Student: The target is a bacterial type I restriction enzyme R protein N-terminal domain-containing protein.

Target sequence: MRATIFDPVRRKRVALTPEEDVRQQLIKMLSQERGYPLALMTCEFSIILNGRSFRGDLVIHSREGMPVMIAECKAPYIKLTRETFDQILTYNASLGVKHILLTNGRDTYFASLNVESGKFEYKSEIPDYNELSQK

Starting minibinder sequence: QLSEEELKKKKKALVKEAKKRQAEIAEELAKEAEAKGYDYAILLSPDSENIGGDNDFVVRVLILVIVRVGGRWKPWRRIRFHLRLQ

Modelled complex:
Amino acid sequence: MRATIFDPVRRKRVALTPEEDVRQQLIKMLSQERGYPLALMTCEFSIILNGRSFRGDLVIHSREGMPVMIAECKAPYIKLTRETFDQILTYNASLGVKHILLTNGRDTYFASLNVESGKFEYKSEIPDYNELSQK
Amino acid sequence: QLSEEELKKKKKALVKEAKKRQAEIAEELAKEAEAKGYDYAILLSPDSENIGGDNDFVVRVLILVIVRVGGRWKPWRRIRFHLRLQ
């Protein structure tokens, strides 16, 4: 029997793959250390935009129900590059999601949309949930 | 009293029906958004798992449509539904 882990976002046990371990560590850090409500997270979502279909890994919603952060998780042995992250930023830019995160559990890229420039700005820290919708 | 095979088959059929209904609703909402001239995106969650054990199997889905108005994305339609094994 393969190892499993309880996923509080999907409310079920899931297979504990290297990528899933990274995702669960991220969910735990966001919820337990940064105040992100589990009820406002969705895993393994699909997006249909102008007839095109996308799949995403993890989305965090504002309290108003809007997607405000998309996170992509990779297994630890997958090297992350700025070029890969820039492709993810471009991929998600049309959705108007303000925050994009990419992690393999060892390295993490995080960017926020700069309202003045209209471009994503690399950040050194993931904000607390209350900071996501500050204004 | 259903065998394990019959129960598994019914659960699989329920998931399939929930996904079919989710897709139909998403298509209807897309047509409505298009008719109103919106730029829009539809977010679909995957189906949910058992809630209360073998005799209480529920499939839950979410459909969220966001639209772009004045350069900003706004929620426009949000539908959650579930199907219960009968």

Tutor: Every structure and outcome here is a computed prediction, with nothing measured in an assay.

Student: What does A41I/L43I/E49I/I66E do to the binder?

Tutor: It makes a poorer predicted binder. Neither version has a reliable placement on the target, so contacts cannot explain why. The starting design remains the parent sequence, the best so far, on which each step builds.

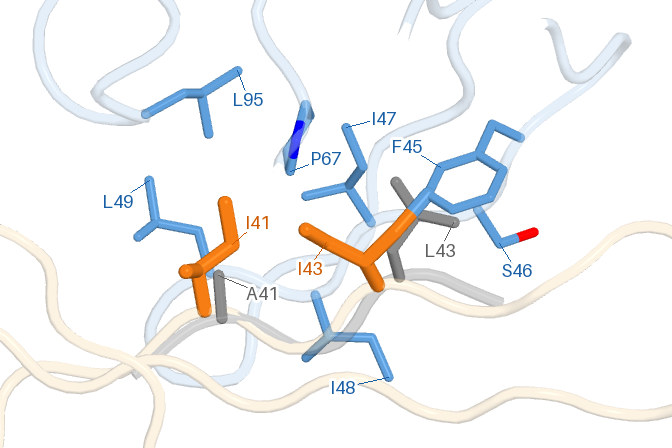
L43I and A41I near target Phe45, Ile47 and Leu49, with old side chains gray, new ones orange and target residues blue. The close-ups each come from a single predicted structure, whose polar contacts are dashed; only those that persist from model to model count as bonds in the text.

Student: What about L44A, in the first strand?

Tutor: This is also a poorer predicted binder, and it is dropped. The placement is still too uncertain to suggest a reason.

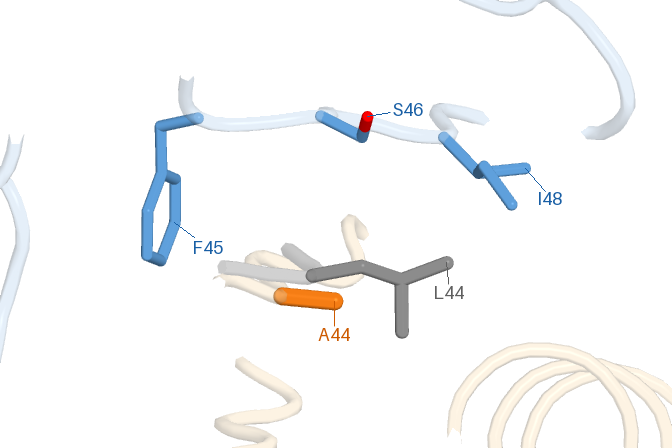
L44A beside target Phe45, Ser46 and Ile48.

Student: And E49A, in the second strand?

Tutor: Predicted binding is about the same. Neither side chain gives a dependable interface, and the parent sequence keeps Glu49.

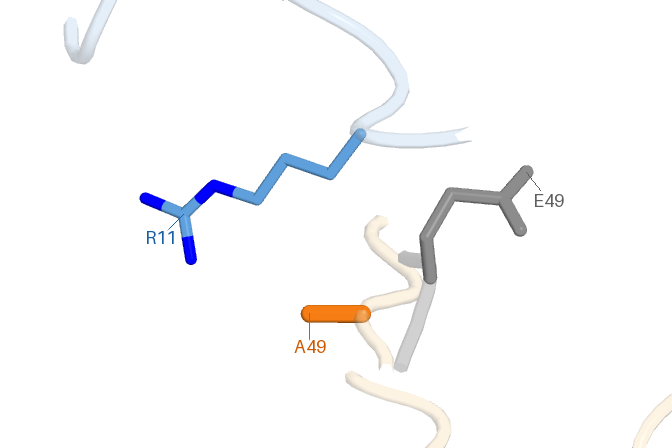
E49A near target Arg11, with the old binder laid onto the new pose.

Student: What happens with S48Y, next door?

Tutor: It gives a better predicted binder and becomes the parent sequence. The binder now takes a definite position, with its Tyr48 grazing target Lys12. So light a contact does not fully explain the gain.

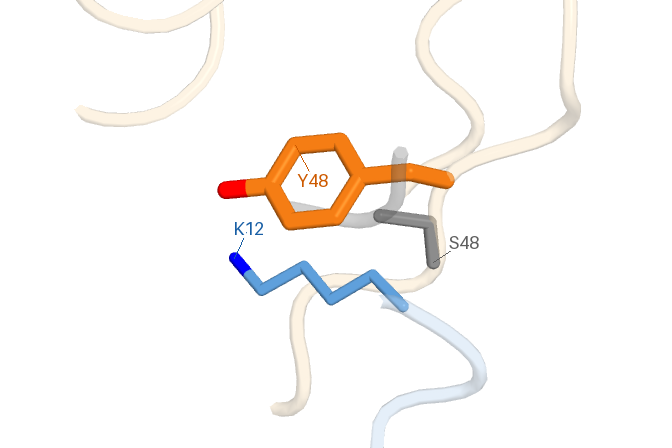
S48Y beside target Lys12.

Student: How does Q1E/A41S/L43W/W73R fare?

Tutor: The result is a better predicted binder, and all four mutations carry forward. Binder Leu43 rests on target Phe45 and Ile47, whereas Trp43 also reaches Val59, Pro67, Ile70, Leu95 and Val97. Its broad ring plausibly fills this hydrophobic patch more completely.

Binder Ser41 settles against target Leu49, which alanine only brushes. In the fourth strand, Arg73 replaces tryptophan's glancing contacts with packing on target Met66 and Gly96 and a hydrogen bond to the Gly96 backbone. Binder position 1 makes no lasting contact either way. Elsewhere, binder Leu44 and Tyr48 now meet target Ser46 and Arg10 respectively, and binder Glu49 forms a salt bridge with target Lys12. No single mutation can take the credit.

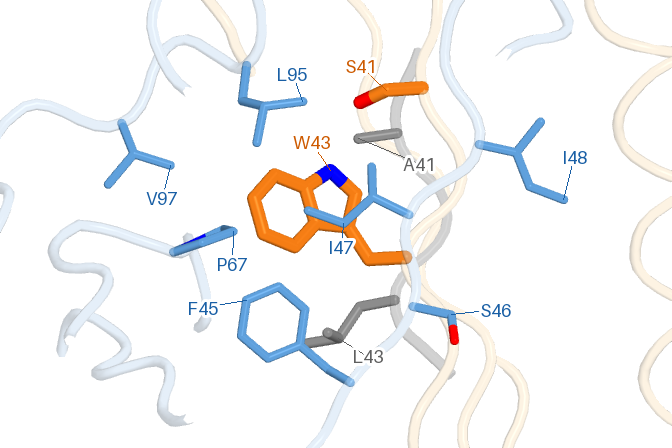
L43W and A41S near target Phe45, Ile47, Pro67, Leu95 and Val97.

Student: What comes of W43K/R73Y?

Tutor: A far poorer predicted binder, so the parent sequence stands. With binder Trp43's hydrophobic packing and Arg73's hydrogen bond removed, the complex has no reliable arrangement. A charged lysine probably suits the nonpolar patch badly, though the tyrosine may contribute too.

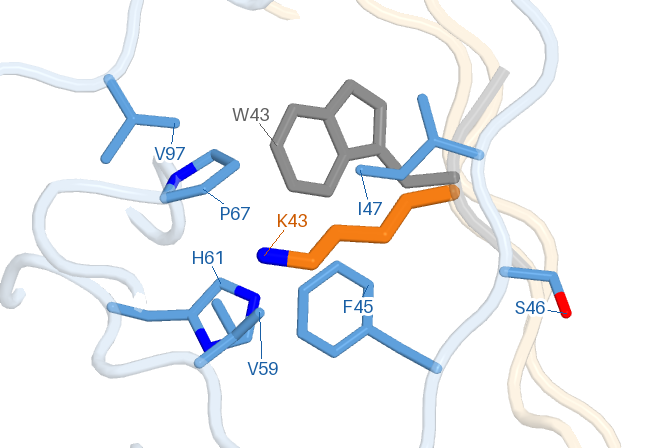
W43K laid onto the earlier design's pose, near target Phe45, Ile47, Val59 and Pro67.

Student: And P75I, in the fourth strand?

Tutor: That is a better predicted binder, and it is kept. Proline touches target Met66, while isoleucine lies against both Gly65 and Met66. Isoleucine also suits a strand better and restores a backbone NH, which may help.

Binder Leu62 and Leu64 gain packing on target Phe45 and Pro67 respectively, and binder Arg73 bonds to the target's Leu95 backbone. In exchange, binder Trp43, Leu44 and Glu49 lose their respective contacts with target Leu95, Ser46 and Lys12.

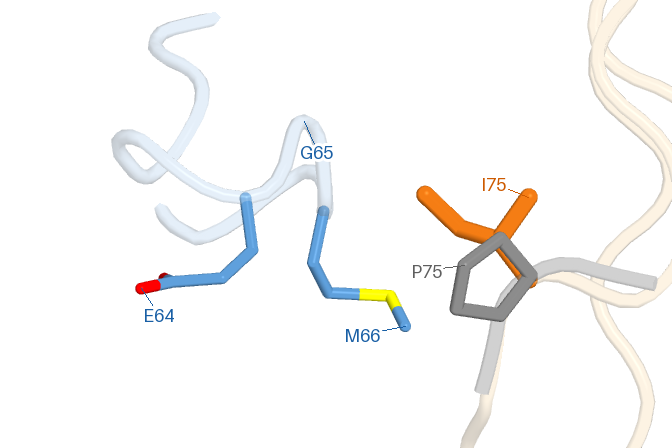
P75I beside target Glu64, Gly65 and Met66.

Student: What does the charge reversal E27K do?

Tutor: It leaves predicted binding essentially unchanged and is not adopted. Neither residue at this helix position holds a contact with the target, which probably explains the indifference.

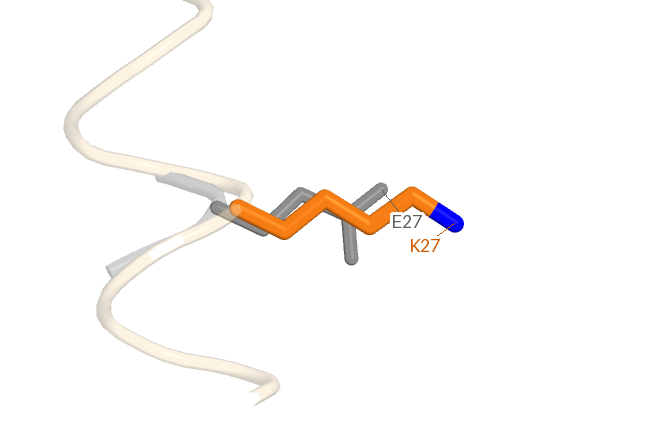
E27K, with no target residue close enough to draw.

Student: How about S41A/W43L, restoring two starting residues?

Tutor: The pair makes a far poorer predicted binder and is discarded. In the parent sequence, Ser41 sits against target Leu49 and Trp43 spans the hydrophobic patch, but the variant cannot be placed with confidence. Leucine is hydrophobic too, so size and shape seem to matter, although this step does not separate the two positions.

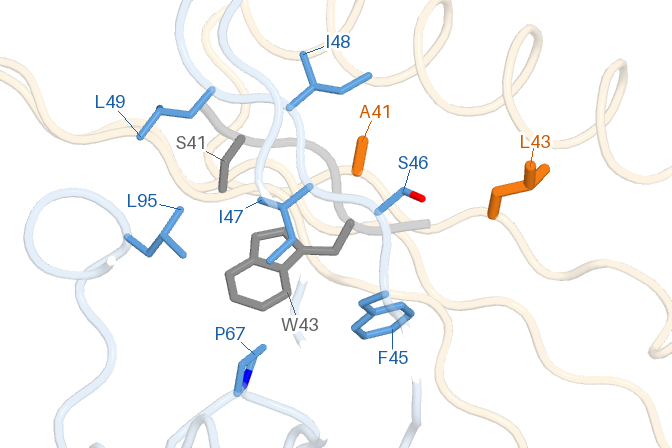
W43L and S41A laid onto the earlier design's pose, near target Phe45, Ile47, Leu49 and Pro67.

Student: What about A33L, in the helix?

Tutor: It yields a better predicted binder and joins the parent sequence. Neither alanine nor leucine steadily touches the target, yet binder Asp39 and Tyr40 gain hydrogen bonds to target Asn50, including one between the Tyr40 and Asn50 backbones. Leucine may act indirectly, by adjusting how the binder's helix and strand sit together. Meanwhile, binder Tyr48, Leu62 and Arg73 lose their respective contacts with target Thr42, Phe45 and Leu95.

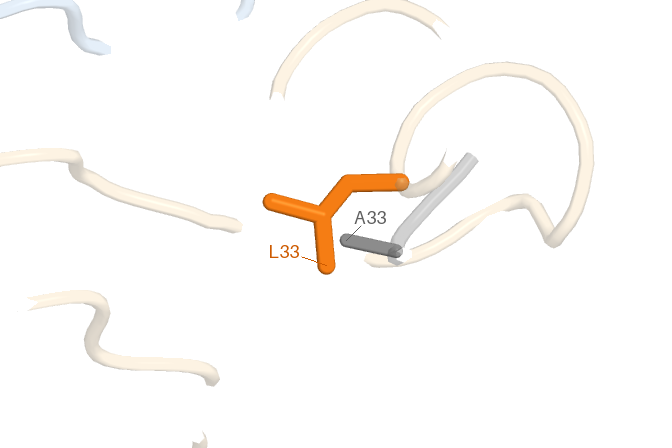
A33L, with no target residue near enough to show.

Student: And D56S/L62R, in the third strand?

Tutor: This step produces a better predicted binder, so both mutations stay. Neither position has a stable target contact before or after, and the contacts leave the gain unexplained.

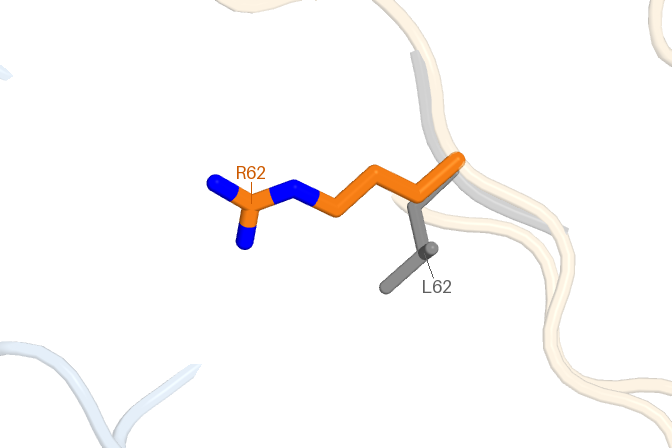
L62R, with no target residue within drawing range.

Student: Where does E34T/D39T/W43Y/D47W lead?

Tutor: To a far poorer predicted binder, which is set aside. Binder Tyr43 keeps target Phe45, Ile47 and Pro67 but misses Val59, Ile70 and Val97, suggesting that the smaller ring covers too little of the patch.

Binder Trp47 lies against target Lys12 and bonds to it through its own backbone, but the salt bridges from binder Asp47 and Glu49 are gone. Binder Thr39 only skims target Asn50, where aspartate makes a hydrogen bond, and binder Thr34 loses glutamate's faint contact with target Asn50 and Gly51. Any of these losses could contribute.

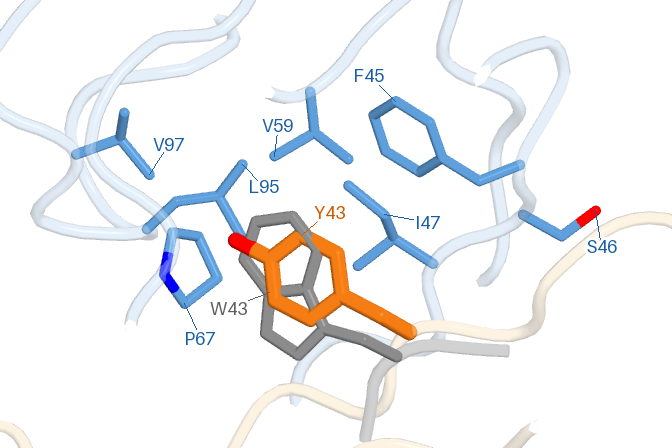
W43Y among target Phe45, Ile47, Val59, Pro67 and Val97.

Student: What is the outcome of Y40F/D47L/L64E/I66L?

Tutor: It is a much poorer predicted binder, and none of it is kept. Binder Tyr40 packs against target Asn50 and hydrogen-bonds with Asn50 and Gly51, whereas Phe40 merely brushes target Ile48 and Leu49. Binder Asp39 loses its bond as well. With Leu47 in the binder, both salt bridges to target Lys12 disappear.

Binder Glu64 gives up leucine's packing on target Pro67 for slight contact with His61 and Gly65, while binder Leu66 preserves isoleucine's contacts with target Met66 and Pro67. Lost polar bonds and a charge beside a nonpolar surface are both plausible causes.

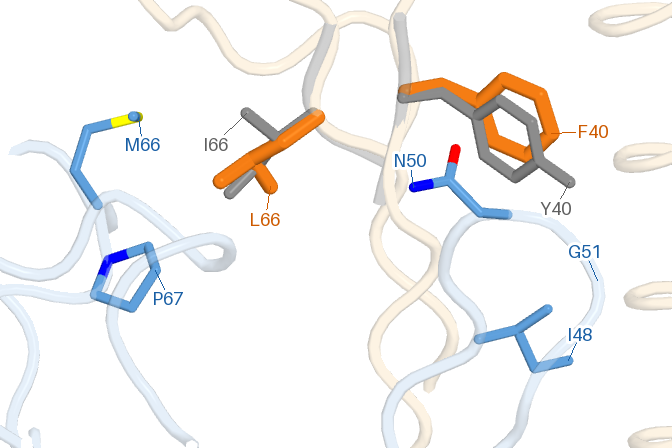
Y40F and I66L near target Asn50, Gly51, Met66 and Pro67.

Student: What does I75A do?

Tutor: Alanine makes a poorer predicted binder, so Ile75 stays. A methyl group seems too short to reach target Gly65 and Met66 as isoleucine does. Binder Arg73 also loses its bonds to the backbone of target Pro67 and Gly96, and binder Glu49 loses its salt bridge. New contacts from binder Glu34, Tyr40 and Trp76 to target Gly51, Ile48 and Met66, respectively, apparently do not compensate.

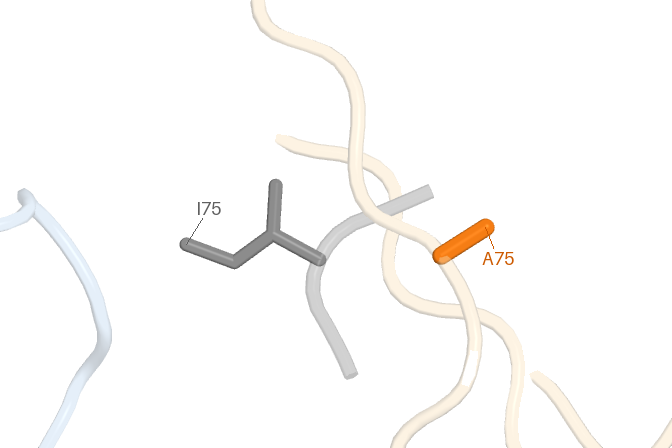
I75A, with the old binder laid onto the new pose and no target residue close enough to draw.

Student: And D39I/Y40F/R73D/I75S?

Tutor: Together they give a poorer predicted binder, leaving the parent sequence as it is. Binder Ile39 and Phe40 lose the hydrogen bonds around target Asn50 and Gly51. Binder Asp73 only grazes target Met66, Leu95 and Gly96, and its short, acidic side chain cannot donate hydrogen bonds to backbone carbonyls as arginine can. Binder Ser75 hardly reaches target Met66, and binder Leu64 comes off target Pro67. Two regions loosen at once, so the blame cannot be assigned to one mutation.

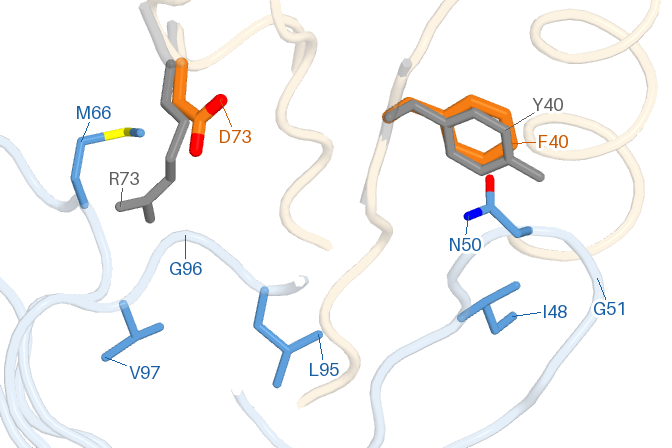
R73D and Y40F near target Asn50, Gly51, Met66 and Gly96.

Student: How does K74W turn out?

Tutor: It is a comparable predicted binder, and Lys74 remains. Both side chains make only passing contact with target Met66, so the added bulk seems to find nothing to fill. Binder Arg73 loses its bond to the target's Pro67 backbone at no clear cost.

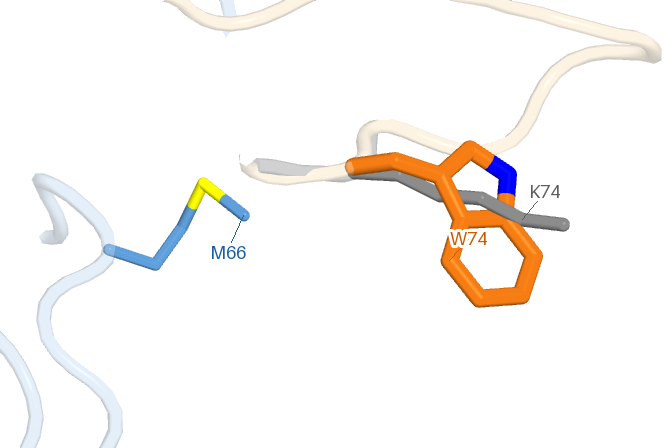
K74W beside target Met66.

Student: What about E34D?

Tutor: That makes a poorer predicted binder, and Glu34 is retained. Glutamate just reaches target Asn50 and Gly51, while the shorter aspartate has no lasting contact. The charge is the same, so length or glutamate's greater preference for helices may matter, but such faint contacts cannot settle it.

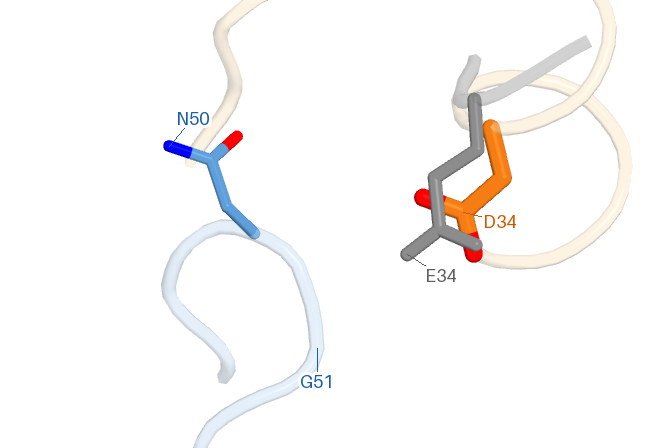
E34D near target Asn50 and Gly51.

Student: Which design comes out best overall?

Tutor: The one carrying Q1E/A33L/A41S/L43W/S48Y/D56S/L62R/W73R/P75I. It is a far better predicted binder than the start, with a confidently modelled interface.

Final sequence: ELSEEELKKKKKALVKEAKKRQAEIAEELAKELEAKGYDYSIWLSPDYENIGGDNSFVVRVRILVIVRVGGRRKIWRRIRFHLRLQ

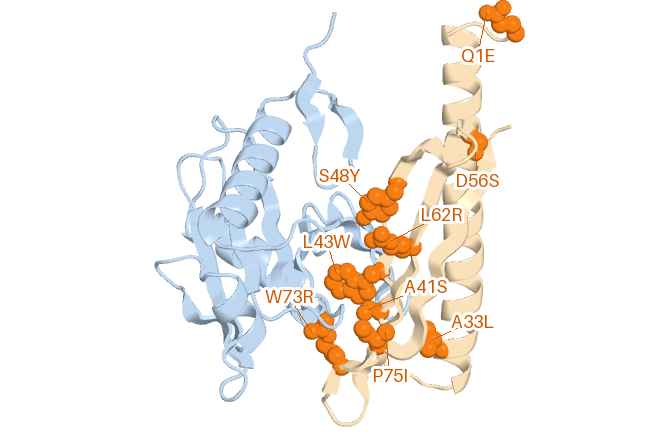
The whole final complex, with the target pale blue, the binder pale orange and side chains that differ from the start as orange spheres.

Student: So what does this target want from a binder?

Tutor: The predictions favor a binder strand running along the target's, with backbone hydrogen bonds from binder Tyr40, Ile42 and Leu44 to target Asn50, Ile48 and Ser46. From that strand, Trp43 covers the target's hydrophobic patch of Phe45, Ile47, Val59, Pro67, Ile70 and Val97. Every variant replacing it, with lysine, leucine or tyrosine, is a far poorer predicted binder, though each carries other mutations too.

Nearby, they favor nonpolar side chains, binder Leu64, Ile66 and Ile75, against the target loop from Gly65 to Pro67, with binder Arg73 as a long hydrogen-bond donor to the target backbone. At the polar edges, binder Asp39 and Tyr40 bond around target Asn50, and acidic binder Asp47 and Glu49 pair with target Lys12. The binder's Tyr48, Leu33 and Glu34 are also favored, as is Ser56 together with Arg62, despite little direct contact.

The predictions argue against shortening binder residues 34 or 75. Less certainly, because those mutations come in groups, they also argue against a smaller or charged residue at 43, acids at 64 or 73, and giving up the polar contacts at 39, 40 and 47.